The starting design is a helical minibinder of 69 residues, and its target is a chemotaxis phosphatase CheX-like domain-containing protein from Eubacteriales.

Target: MEMDMVSKAFEQAFVSVSQKLLGLQLQRRKQDNGIFLQQPVRQIMICTSGYLRMEIICDMPESMVLQIVSKMYGGGLPPDEQIPLYIKEYINIVCGHGVSSLNNTLKKVSRLSVPFYQSEIRHEDVMKEQMDVIFDTEIGTMQVELHYSGVE

Starting binder: MSLSRKEKAKRVLKRLLEEADEDSKVFRKYLLNYAENSGDDDEEALKRIRAYIEYVSESEGVDYIEELR

In silico complex, binder last:
């Protein structure tokens, strides 16, 4: 019940932000019996705290990271050392929108952490449930893992 | 005369850059520079800059959109 609401909020956030900010169309895959992401895959994690305690992990082929960053940068690429900062900001914007939507719907407050990229990622020990959202796009396929530890 | 939409967006971006954490600073600096160097009639650039400001306003609970009017 609440899990469907949460996945829809983040689905809608990824779709709307990607379209408005980047002109990138994401389509949620309806059935996902196994997923193959083009290697190498990059991970970005952001957490919620407060009412909802979640880890949100975005798994993207490196080729998609570069293309998303290129769209944010207006074509071409920033210096290599800045690429992680651009993709972190993309995830921050998307997930900020998703959390704001949930706060309004649930009438409870959850807050975002800063995003973490690759080796910066540290996991909590007490995740109870997981739901995956898979997006197909013109630039590839990506996965969003929604890990729940609880509410309250 | 009133400030153009582009000038108002640049004012907001300067404020956002001053308040940025380390992860947001690079992109906000890029957007400000992009706004400074884009043509006055680049509607696509302005639209994306305003979309960014709208999302940041929502996340921070601060109405930067009113400053764009």

The binder rests two helices on a largely helical surface. From helix 2, D23, S24, V26, F27 and Y30 meet the target around M72, Y73 and Q82 through E89. From helix 3, R48, A51, Y52, Y55 and E58 reach target K20, L21, E89, I93, H97 and their neighbors.

All structures and binding effects here are computed, not measured. Each trial changes one binder residue in the reference, meaning the best design so far.

## Trial 1: position 58

With E58->Q, the binder is predicted to bind far more weakly than the reference. E58, on helix 3, hydrogen-bonds to target H97 and lies against H97 and S100. Glutamine keeps the shape without the charge, but yields no reliable placement, leaving the cause uncertain.

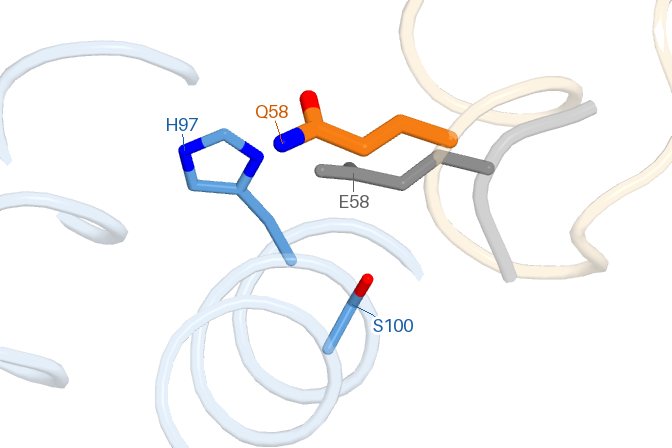
E58->Q beside target H97 and S100, with the old side chain gray, the new one orange and target residues blue. Throughout, dashed lines are the polar contacts of just the one model drawn; a bond that most other predictions lack is treated as absent in the text.

## Trial 2: position 26

Our model estimates that V26->G leaves binding about unchanged. Valine, on helix 2, touches target Q82, L85 and Y86. Glycine trades that packing for a backbone hydrogen bond to Y86. Binder D23 and Y30 gain contacts while S24 and A51 lose some, so the shifts may cancel.

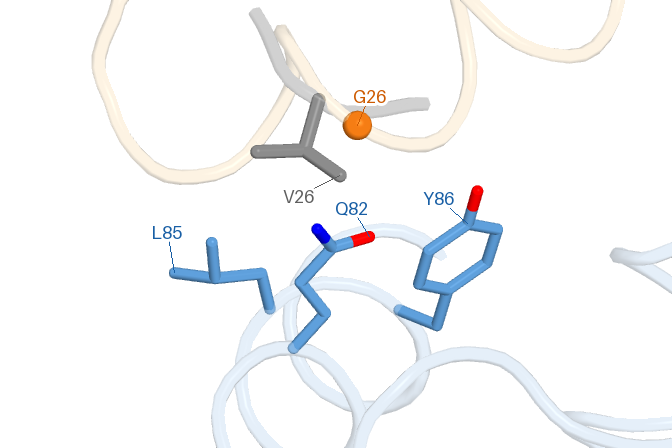
V26->G with target Q82, L85 and Y86.

## Trial 3: position 27

The binder with F27->H is a much weaker predicted hit. The phenylalanine on helix 2 nestles against target M72, Y86 and E89. Histidine is smaller and more polar, probably a poor match for this partly greasy patch, and the model cannot settle on a pose.

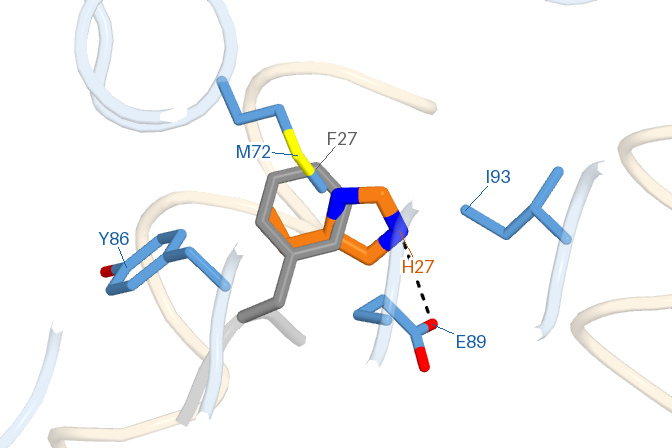
F27->H with target M72, Y86, E89 and I93.

## Trial 4: position 27

The computed effect of F27->M is strongly unfavorable. Methionine is hydrophobic, yet it too gives no dependable pose. Taken with histidine, this suggests that target M72 and Y86 need a side chain that is both flat and nonpolar.

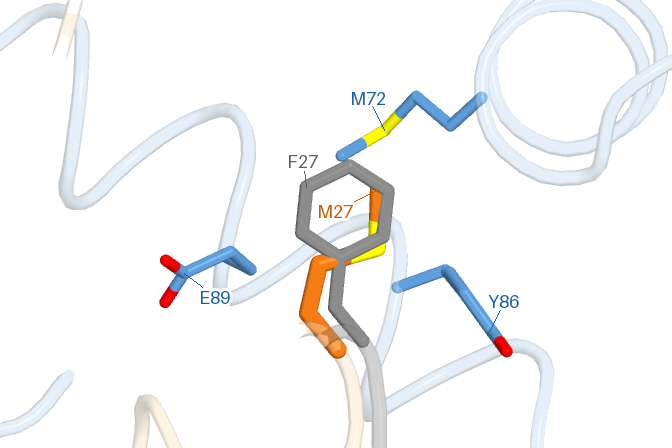
F27->M with target M72, Y86 and E89.

## Trial 5: position 55

Y55->W gives a far worse binder in prediction. The tyrosine on helix 3 lies among target V17, K20, I93 and H97. Tryptophan may be too bulky for that space, though without a trustworthy pose this remains an inference.

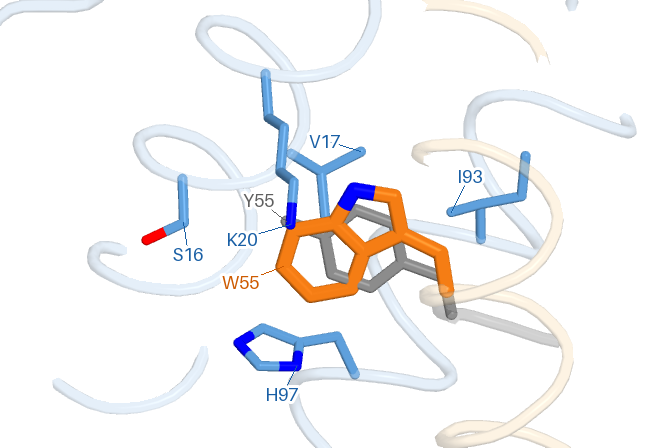
Y55->W with target S16, V17, K20, I93 and H97.

## Trial 6: position 51

With A51->F, the binder is expected to bind more weakly. Alanine touches only target K20, while phenylalanine also reaches V17, L21 and H97. However, binder Y55 leaves V17 and K20 and hydrogen-bonds to target N92, and binder S24 loses its bond to target E89. The ring seems to gain contacts by displacing its neighbor.

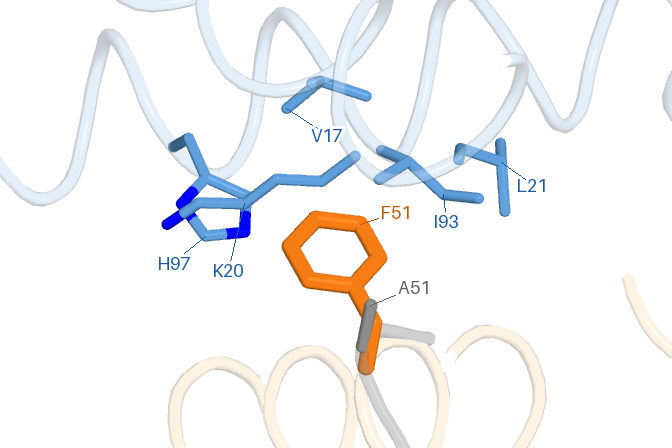
A51->F with target V17, K20, L21, I93 and H97.

## Trial 7: position 58

Our model estimates that E58->S diminishes binding. Serine still hydrogen-bonds to target H97 and adds a backbone bond to S100, but loses glutamate's packing on both. New contacts from binder Y52 to target L21 and binder Y55 to target S16 apparently do not compensate.

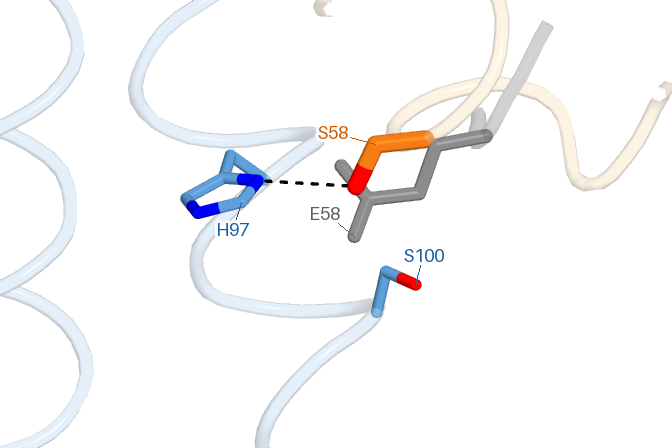
E58->S with target H97 and S100.

## Trial 8: position 58

The binder with E58->R is a far weaker predicted hit. A long, positive side chain replaces the acid beside target H97, and no convincing pose emerges. With glutamine and serine, this suggests that the present arrangement favors a negative charge here.

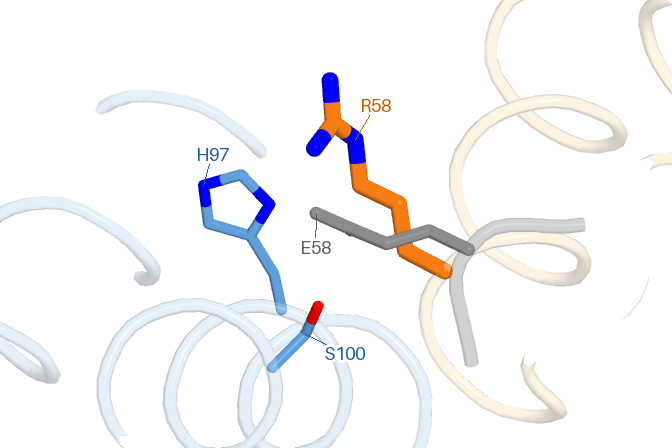
E58->R with target H97 and S100.

## Trial 9: position 48

The modelled effect of R48->W is highly unfavorable. Arginine, on helix 3, leans on target L21. Tryptophan offers more nonpolar surface, but its double ring may not fit, and the binder's placement becomes uncertain.

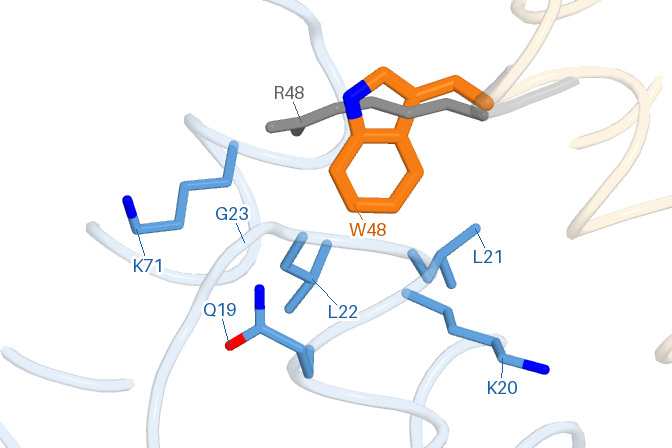
R48->W, laid onto the earlier design's pose, with target Q19, K20, L21, L22, G23 and K71.

## Trial 10: position 48

R48->F gives a better predicted binder. Phenylalanine keeps the contact with target L21 and adds M72. A single ring plausibly suits these hydrophobic residues better than charged arginine, without tryptophan's bulk. This design becomes the reference.

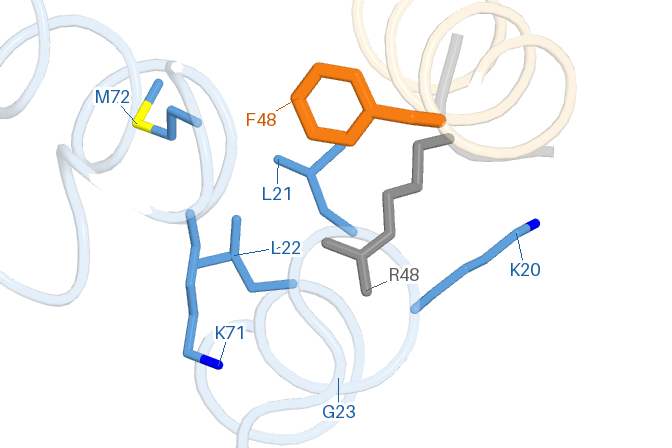
R48->F with target K20, L21, L22, G23, K71 and M72.

## Trial 11: position 55

With Y55->L, the binder is predicted to bind more strongly than the reference. Leucine retains target V17, K20 and I93, adds L21, and exchanges packing on H97 for a backbone hydrogen bond. Binder Y52 now reaches target L21, and binder E54 reaches K20.

Meanwhile, binder E58 loses its bond to H97 and its contact with S100, and Y30 loses its bond to target G74. A compact hydrophobic residue may seat the helix well enough to outweigh these losses. The change is kept.

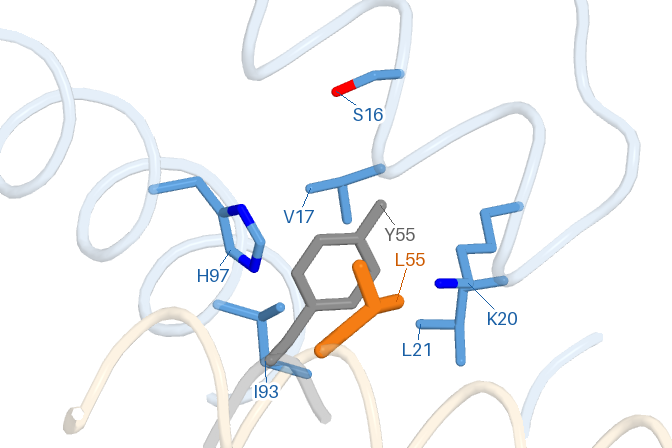
Y55->L with target S16, V17, K20, L21, I93 and H97.

## Trial 12: position 28

Our model estimates that R28->F sharply reduces binding. Both side chains on helix 2 merely graze target E89, so the contacts do not explain the drop. Losing a positive charge near that acid is one possibility.

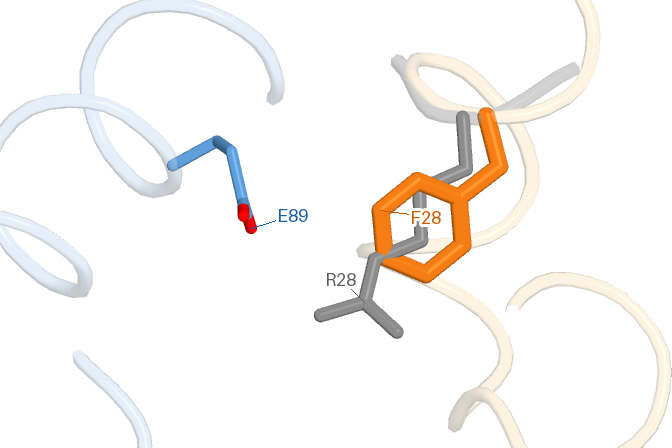
R28->F with target E89.

## Trial 13: position 48

The binder with F48->S is a much weaker predicted hit. Small, polar serine holds no lasting contact with the target where phenylalanine covers L21 and M72. This supports the idea that the ring's packing matters.

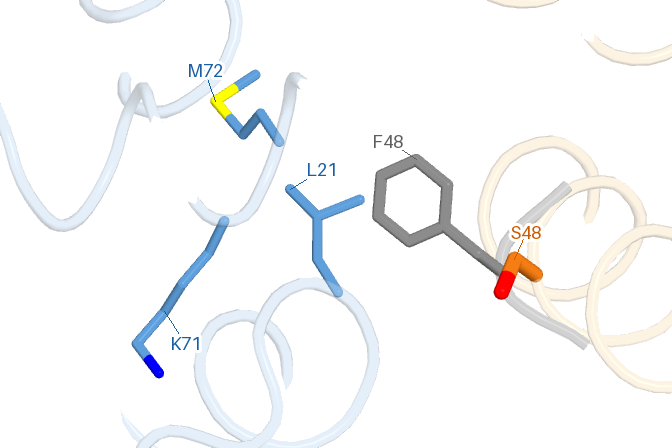
F48->S with target L21, K71 and M72.

## Trial 14: position 26

The computed effect of V26->P is roughly neutral. Proline touches target Q82, L85 and Y86 just as valine does, with small contact shifts elsewhere. It may be tolerated because it lies near the start of the helix. The reference keeps valine.

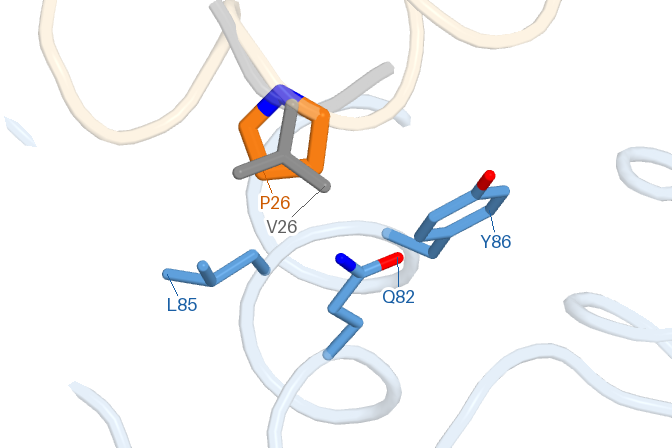
V26->P with target Q82, L85 and Y86.

## Trial 15: position 23

D23->F gives a better binder in prediction. Aspartate, on helix 2, touches target L85 and forms a salt bridge with K88. Phenylalanine instead spreads over K88, E89, N92 and the loop residues V114 and P115. Covering this surface seems worth more than an ion pair competing with water, and the change is carried forward.

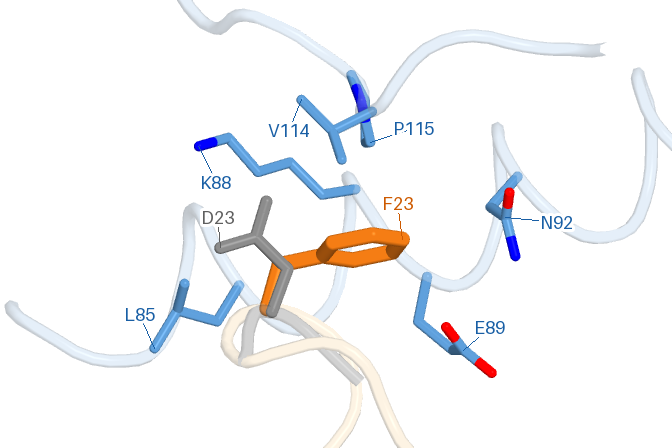
D23->F with target L85, K88, E89, N92, V114 and P115.

## Trial 16: position 58

With E58->N, the binder is expected to bind about as strongly as the reference. Both residues simply rest against target H97. The charge may matter less now that Y55->L has removed glutamate's hydrogen bond, although asparagine is untested in the earlier setting. E58 stays.

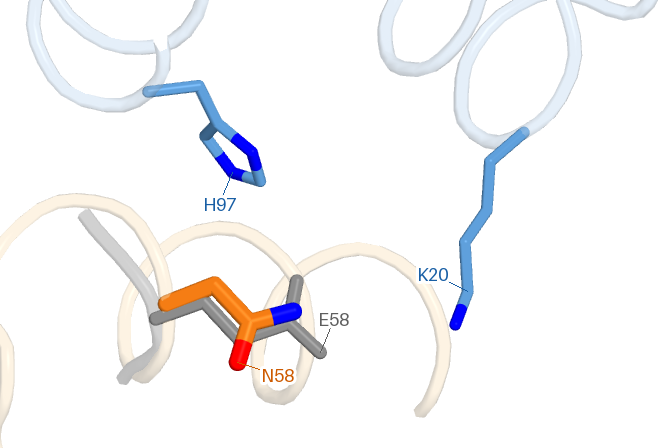
E58->N with target K20 and H97.

## Trial 17: position 23

Our model estimates that F23->V makes little difference to binding. Valine keeps only target K88 and P115. Binder L55 gains contact with target I93 and binder S59 with H97, while the salt bridge that binder R28 now makes with target E89 is lost. Nonpolar character may count for more than size here. F23 stays.

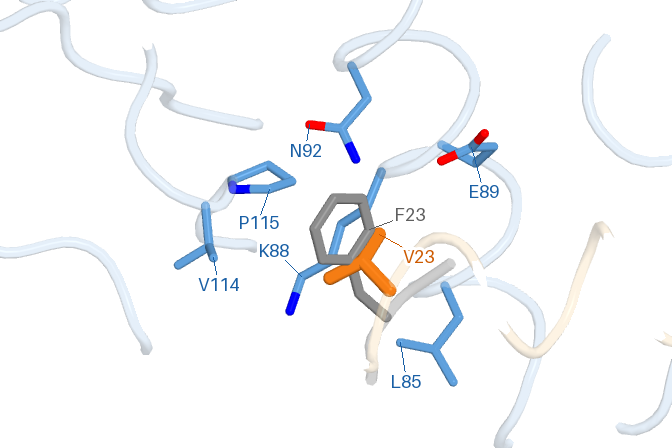
F23->V with target L85, K88, E89, N92, V114 and P115.

## Trial 18: position 30

The binder with Y30->F is a comparable predicted hit. Removing the hydroxyl on this helix 2 residue ends a hydrogen bond to the backbone of target Y73, but the ring still lies against Y73. That bond appears to add little, and the reference is unchanged.

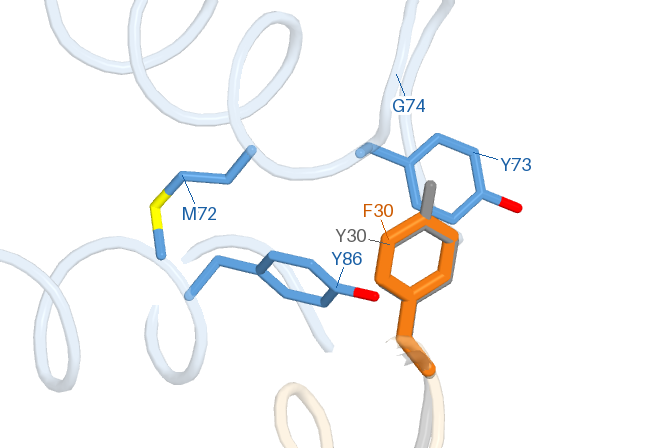
Y30->F with target M72, Y73, G74 and Y86.

## Trial 19: position 24

The modelled effect of S24->P is strongly unfavorable. Serine, on helix 2, hydrogen-bonds to target E89, which proline only brushes. That bond also disappears with V26->G at no clear cost, so proline's constraint on the backbone may contribute.

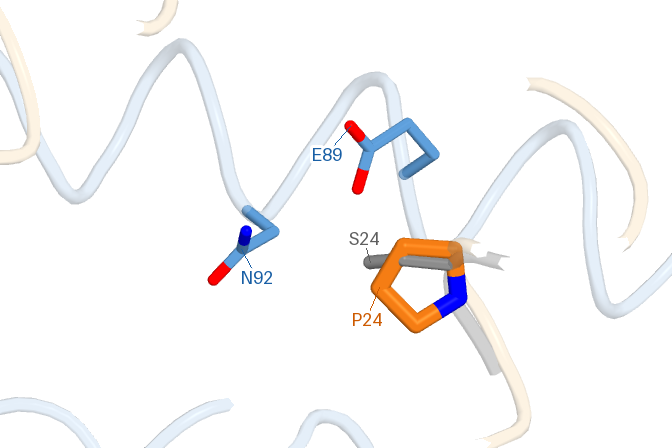
S24->P with target E89 and N92.

## What this target wants

The best design combines R48->F, Y55->L and D23->F, and is predicted to bind far better than the start.

Final binder: MSLSRKEKAKRVLKRLLEEADEFSKVFRKYLLNYAENSGDDDEEALKFIRAYIELVSESEGVDYIEELR

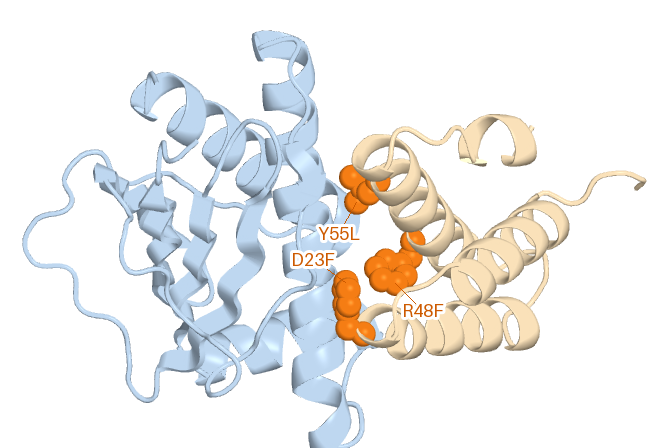
The final complex, with the target pale blue, the binder pale orange and side chains that differ from the start as orange spheres.

The predictions favor well-fitted hydrophobic side chains on both helices. On the binder, they favor phenylalanine at 27 against target M72 and Y86, phenylalanine at 48 over L21 and M72, and leucine at 55 among V17, K20 and L21. Position 23 does well with phenylalanine or valine against target K88 and P115.

Around this packing, binder S24, R28 and Y52 make polar contacts with target E89, and binder E54 pairs with target K20. Serine at 24 and arginine at 28 are worth keeping, though Y52 and E54 are untested. There is latitude at 26, at 30 for phenylalanine, and at 58 for asparagine once the other changes are in place.

The predictions argue against excess bulk, such as tryptophan at 48 or 55 and phenylalanine at 51. They also disfavor histidine or methionine at 27, serine at 48, proline at 24, phenylalanine at 28 and, at least in the starting design, glutamine, serine or arginine at 58.